Designing a minibinder against a Siphonobacter nuclease

The binder covers a strongly acidic surface of a nuclease from Siphonobacter, formed mostly by loops, along with a short helical stretch.

Target sequence: MAARLASNLLIENLKQEVNGLLYTSESDAPFEVNALPEWQEETPPEAEALRTLLGLEADVPVKIQKIESFFRPLLKTYDWFGEEENQTVERYQQLKSFVATQLTKPQVYRVGEVEIDIYIVGQSVDGPWVSLKTKATETE

Starting binder, 86 residues in three helices: NKKKKKKKKEKLIERLINIIKEVIEILKMLREGKGKKSKARRMLKRLIHRFGRLYKKMRKRGDSEFIEFAERFFEFLKRLAKKLSQ

This is the structural model for those sequences.
């Protein structure tokens, strides 16, 4: 039974969950964990609010994605996978479970095209919001 | 209209050539055998993602020989990845 963590401990445990873990697309990128103290609302930011939080130009695309859709391709295994690949899938499953149990109202944002910043934003049990960031390369 | 289709096909072929060049680089790293297997495996995983996106476009062309080549090449990449995982 996993007790929900207050934001300061949540951030440290989330950092441990992603330590050494790479998000692989056409590139490899680590995950970064940050507090999001500028967001104090009870709902996840809408795309325009996220642009403001991140200091983005108005023409930068921001697409909202469901948390399940973010993880679904990461959890697939294939017959050509070896031990390293299967262990990485297990770590993605652990991360998905951690996010599902420790954060409320989680939401994924894809920022940009081709070189995409991906943010997972969610609220800790004691109120503060946190972000988990990685990057993807998806040639069109 | 034929000019536009020819240009799209040329762009797909250019992307394919760049992927093949990277496969050659991976094979060179493996032939050298100097502890580069882990790097080659990571390069190949990223390449499989890149080819997967290109493959979707190749399928849309409708040319059966082009699609058959793409399927064989994808299987080759996957077999290479499996060998590198052992």
């Amino acid at each position: 039974m996993a007790a929900r963590l207050a934001s300061n401990l949540l951030i440290e445990n989330l950092k441990q969950e992603v330590n050494g873990l790479l998000y692989t697309s056409e590139s490899d990128a680590p995950f970064e964990v940050n507090a999001l103290p500028e967001w104090q609302e009870e709902t996840p930011p809408e795309a325009e609010a996220l642009r403001t939080l991140l200091g983005l130009e108005a023409d930068v695309p921001v697409k909202i994605q469901k948390i399940e859709s973010f993880f679904r391709p990461l959890l697939k295994t294939y017959d050509w996978f070896g031990e390293e690949e299967n262990q990485t899938v297990e770590r993605y499953q652990q991360l998905k479970s951690f996010v599902a149990t420790q954060l409320t109202k989680p939401q994924v944002y894809r920022v940009g095209e081709v070189e995409i910043d991906i943010y997972i934003v969610g609220q800790s049990v004691d109120g503060p919001w946190v972000s988990l960031k990685t990057k993807a390369t998806e040639t069109e | 209209n034929k000019k536009k289709k020819k240009k799209k096909k040329e762009k797909l072929i250019e992307r394919l050539i760049n992927i093949i060049k990277e496969v050659i680089e991976i094979l060179k790293m493996l032939r050298e055998g100097k502890g580069k297997k882990s790097k080659a495996r990571r390069m190949l995983k990223r390449l499989i993602h890149r080819f997967g996106r290109l493959y979707k476009k190749m399928r849309k062309r409708g040319d059966s020989e082009f699609i058959e080549f793409a399927e064989r090449f994808f299987e080759f990449l996957k077999r290479l990845a499996k060998k590198l995982s052992q």

The site comprises target loops T24–D28, D79–G82 and E138–E140, plus the helical E84 and E85. All structures and binding outcomes here are computed predictions, untested by experiment. Each mutant carries several swaps in the binder and is compared with the template, the best design so far. Residues belong to the binder unless marked as the target's.

1. What does I48→V/K78→E/A81→K do to three residues resting against target W80? It is predicted to be strongly deleterious, and no reliable binding pose emerges. Shortening I48 and changing the nearby charges may disrupt the seat for the tryptophan ring. The starting design remains the template.

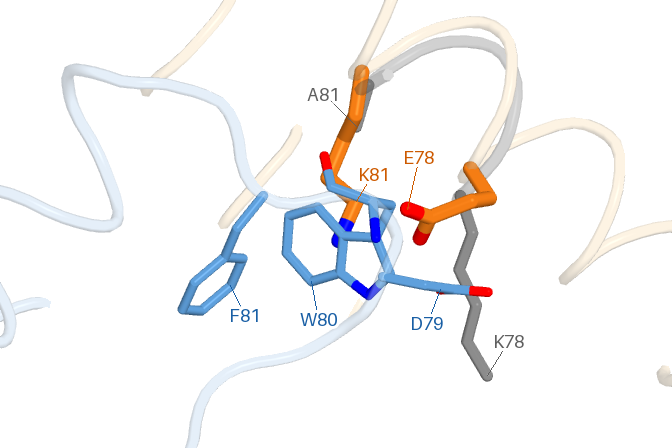
A81→K and K78→E are overlaid on the template's pose, with old side chains gray, new ones orange, and target D79, W80 and F81 blue. Here and below, any dashes link polar atoms that lie close in one sampled model; only those that persist from model to model count as bonds in the text.

2. Does K3→E/K11→R matter, when neither helix 1 lysine keeps in touch with the target? The mutant is predicted to be neutral and is not kept. Neither new residue engages the target, and a salt bridge from K45 to target E85 disappears at no evident cost.

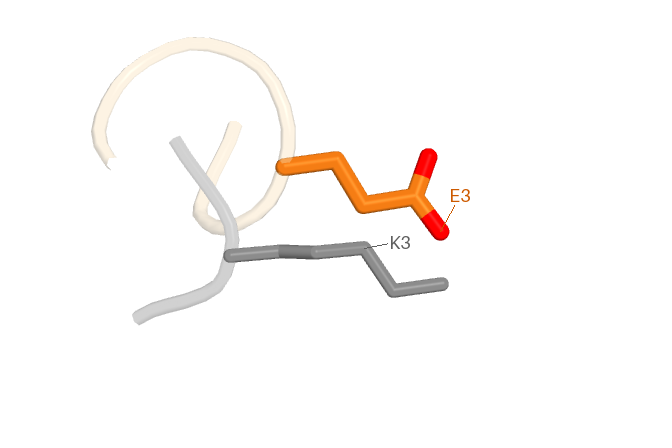
K3→E is shown, with no target residue nearby.

3. How does I48→A/K57→Q/S85→K fare, where I48 meets target W80, K57 meets target E140 and S85 grazes target W80 and G82? It is predicted to bind much more weakly, with no dependable placement. Both mutants that shrink I48 fare badly, suggesting that its bulk matters, though neither isolates it.

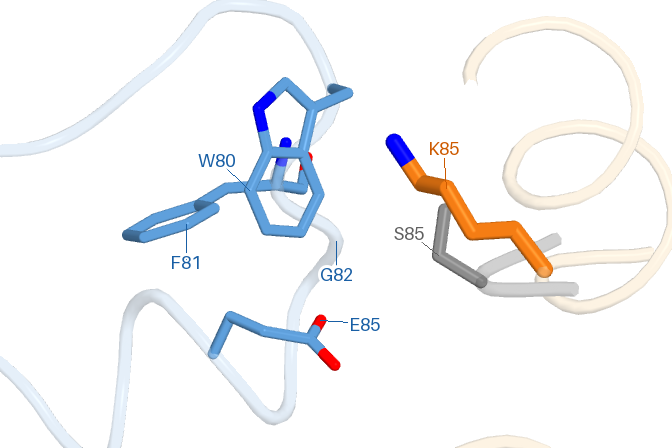
S85→K is overlaid on the template's pose near target W80, F81, G82 and E85.

4. What follows from R15→Q/A81→M, given that R15 hydrogen-bonds to the backbone of target E140 and A81 touches target W80? The pair is predicted to be deleterious. Yet Q15 keeps the bond, M81 reaches target W80 and E85, and K57 gains a hydrogen bond to the backbone of target E140. These contacts do not explain the decline.

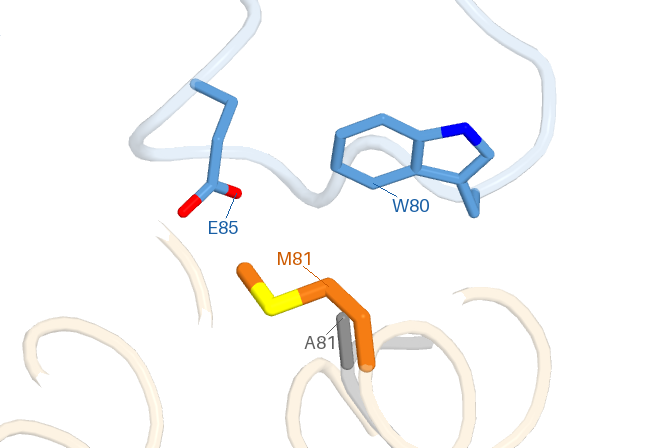
A81→M appears beside target W80 and E85.

5. What about R46→S/R50→H in helix 2, where both arginines lie against target E26, and R46 also covers target S27 and salt-bridges target D28? Much weaker binding is predicted, and the pose becomes uncertain. This acidic loop probably favors long, positively charged side chains.

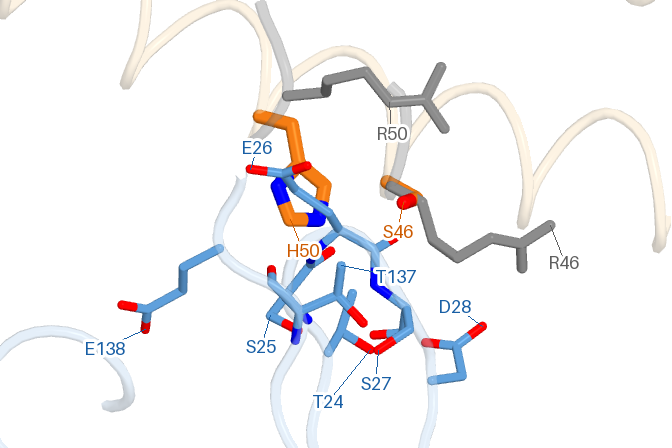
R46→S and R50→H are overlaid on the template's pose by target T24–D28, T137 and E138.

6. How does R46→F/K57→L/K78→Q play out, replacing residues that touch target E26–D28, E140 and W80, respectively? It is predicted to be highly deleterious, leaving no credible complex. Each swap removes a positive charge, which plausibly reduces attraction to the acidic surface.

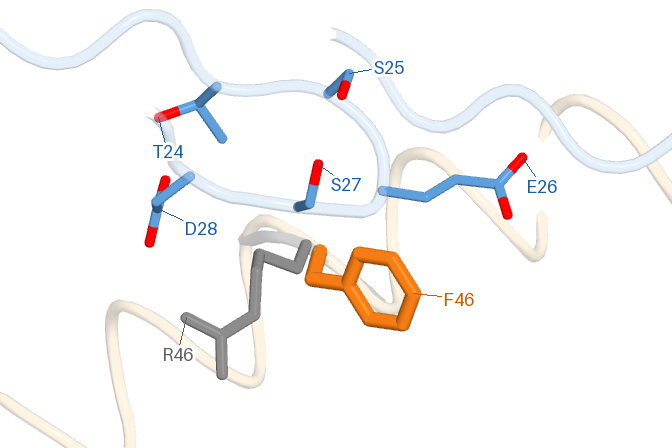
R46→F is overlaid on the template's pose along target T24–D28.

7. Does M43→R/R61→V change anything, at helix 2 positions with no lasting target contact? This mutant is predicted to bind more tightly and becomes the template. The new residues also stay off the target, while K45 gains contact with target W80 and R41 loses its salt bridge to target E84. The benefit may be indirect, perhaps through how the helix sits.

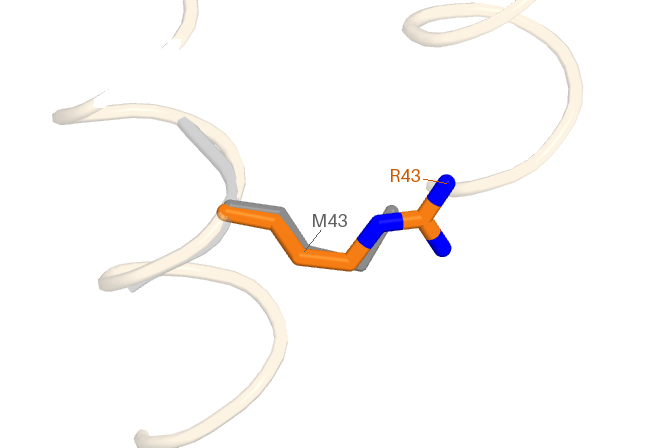
M43→R is shown, with no target residue in range.

8. What comes of R41→H/R46→L/H49→L, when R41 bonds to target E85 and the backbone of target W80, and R46 and H49 together span target T24–D28? The prediction is strongly deleterious, with no trustworthy pose. Losing the arginines' salt bridges to target E85 and D28 is a likely contributor.

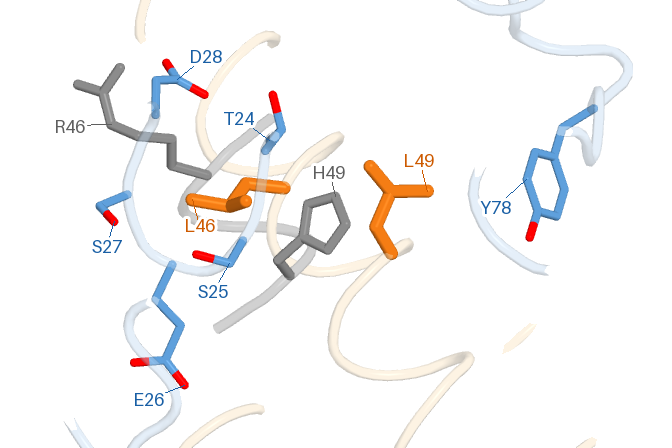
R46→L and H49→L appear with target T24–D28 and Y78.

9. And K45→M/F74→L/A81→M, where K45 touches target W80 and salt-bridges target E84 and E85, A81 touches target W80, and F74 has no regular target partner? The combination is predicted to be beneficial and is carried forward. M45 lies against target W80, F81 and E85, M81 meets target W80 and E85, and L74 stays out of contact. Flexible, nonpolar methionines may enclose the aromatic rings well enough to outweigh the lost salt bridges. No swap earns sole credit, and A81→M also appears in the unfavorable mutant 4.

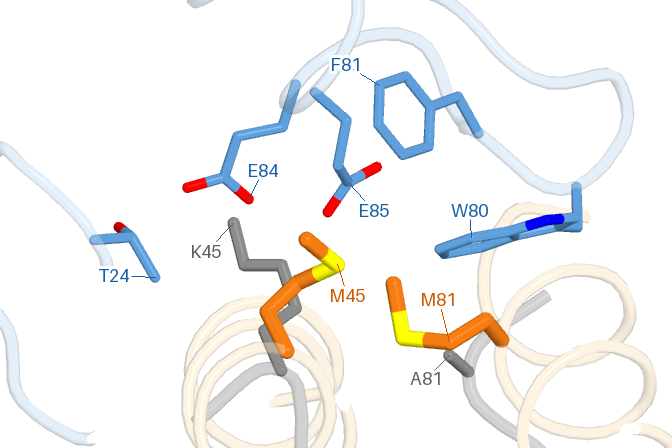
K45→M and A81→M appear with target T24, W80, F81, E84 and E85.

10. What happens with R15→Q/R42→N/M45→N, where R15 hydrogen-bonds to target T139, R42 salt-bridges target E84, and M45 covers target W80, F81 and E85? Binding is predicted to be far weaker, and the binder cannot be placed reliably. Short, polar asparagine probably replaces neither methionine's packing nor arginine's charge.

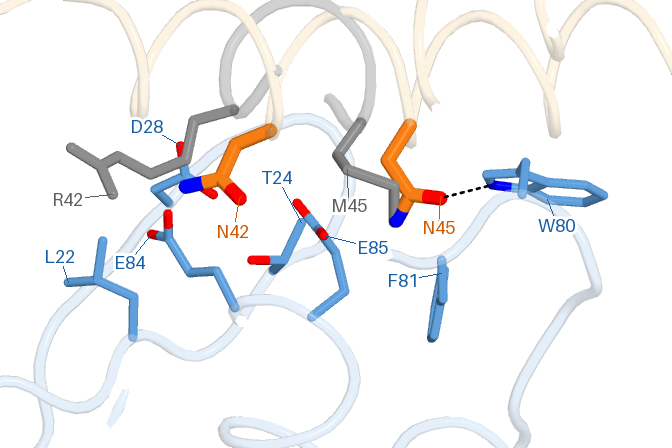
M45→N and R42→N appear among target residues including D28, W80, F81, E84 and E85.

11. Is there an effect from K4→E/K7→R/K11→R, at helix 1 lysines lacking stable target contacts? It is predicted to be neutral, so the template stands. The replacements form no stable contacts either, consistent with this end of the helix contributing little.

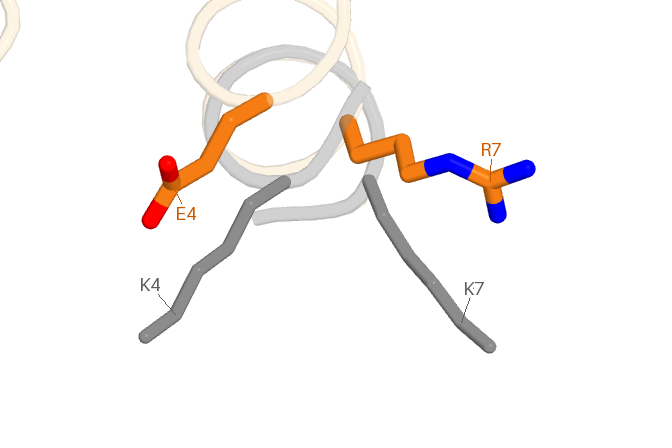
K4→E and K7→R are shown, with no target residue close by.

12. Where does H49→K/R79→E lead, with H49 lying along target T24–E26 and R79 off the interface? Predicted binding is essentially unchanged, and the swaps are set aside. K49 still touches target S25 and E26 but loses target T24, and E79 finds no target partner. Position 49 seems to tolerate another polar side chain with enough reach.

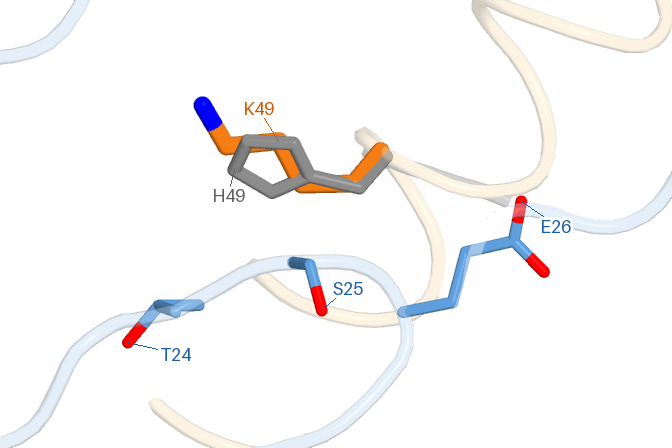
H49→K appears beside target T24, S25 and E26.

13. What does S38→T/R41→K/K57→P do, where S38 brushes target E84, R41 salt-bridges target E85 and K57 rests on target E140? It is predicted to be severely deleterious, with no convincing pose. Proline lacks the backbone amide hydrogen that a helix uses and may distort helix 2, though the other swaps could contribute.

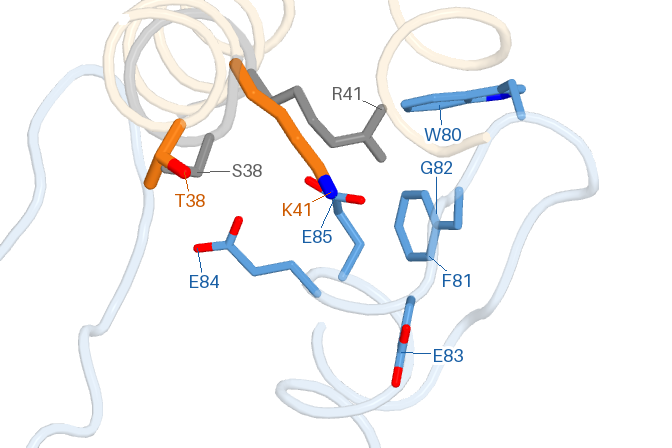
R41→K and S38→T are overlaid on the template's pose near target W80–E85.

14. How about K5→R/F51→L/E68→D, one swap in each helix, none at a persistent target contact? The mutant is predicted to bind more tightly and takes over as the template. The new residues remain off the interface, but R53 now nestles against target E26, and R15 trades its hydrogen bond to target T139 for packing against it. A subtle adjustment of the helices is possible, but the contacts leave the cause open.

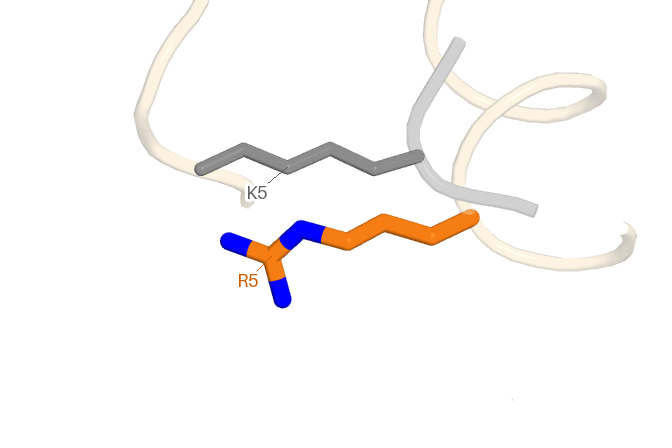
K5→R is shown, with no target residue near enough to draw.

15. Does K11→R/G35→I/K57→R shift the balance, when only K57 consistently touches the target, at E140? The set is predicted to be neutral and is not adopted. R57 only grazes target E140, while R11 and the loop residue I35 stay clear. Keeping a positive charge at position 57 may be enough.

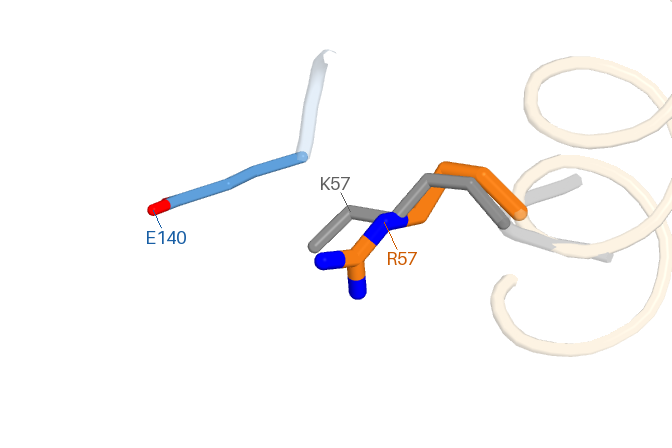
K57→R appears beside target E140.

16. What results from R15→Y/M45→K/K78→M, where R15 engages target T139 and E140, M45 covers target W80, F81 and E85, and K78 flanks target W80? It is predicted to bind much more weakly. Y15 keeps the hydrogen bond to the backbone of target E140, and M78 still meets target W80. Salt bridges even form from K45 to target E84 and E85, R42 to target D28, and R50 to target E26. However, position 45 loses target F81, and M81 loses target E85. Extra charge pairs may not compensate for poorer packing, although the swaps cannot be judged separately.

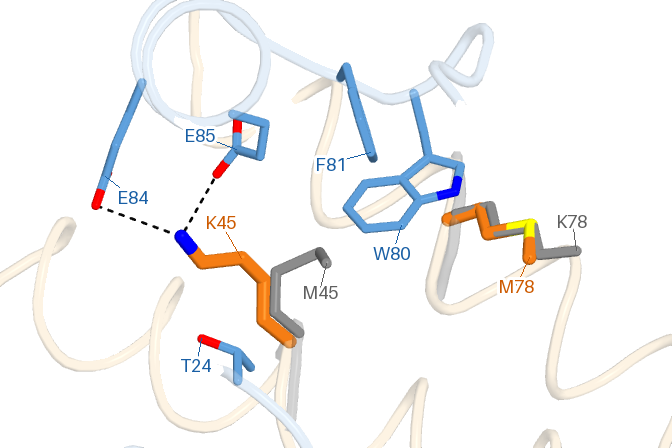
M45→K and K78→M appear with target T24, W80, F81, E84 and E85.

The best design overall is mutant 14, which carries K5→R/M43→R/K45→M/F51→L/R61→V/E68→D/F74→L/A81→M and is predicted to bind far more tightly than the starting binder.

Final sequence: NKKKRKKKKEKLIERLINIIKEVIEILKMLREGKGKKSKARRRLMRLIHRLGRLYKKMRKVGDSEFIDFAERFLEFLKRLMKKLSQ

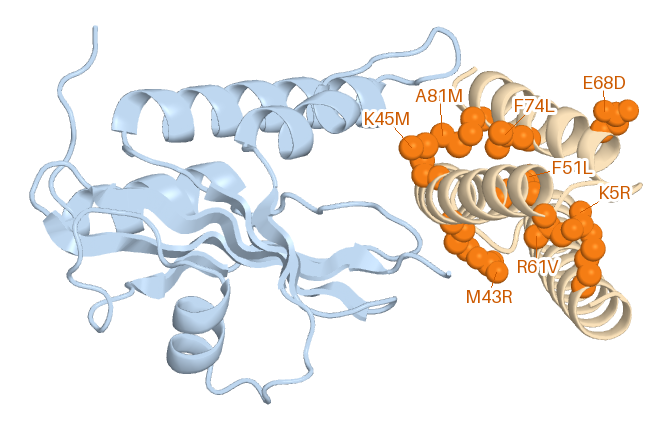
The final complex shows the target in pale blue and the binder in pale orange, with side chains changed from the start as orange spheres.

The predictions favor a binder that surrounds target W80 with nonpolar surface and offers positive charge to the acidic residues. M45, I48 and M81 gather around that tryptophan with the long side chains of K78 and K82, and M45 also reaches target F81. Arginine suits positions 41, 46, 50 and 53, which meet target E85, D28, E26 and E138. R15 and K57 hold the target's C-terminal end. Histidine or lysine appears acceptable at 49, and lysine or arginine at 57. Swaps away from the interface can also help, for less clear reasons.

Because the swaps come in groups, the cautions are inferences: the predictions disfavor shrinking I48, removing the charge of R46, replacing M45 with a polar or charged residue, and putting proline into helix 2.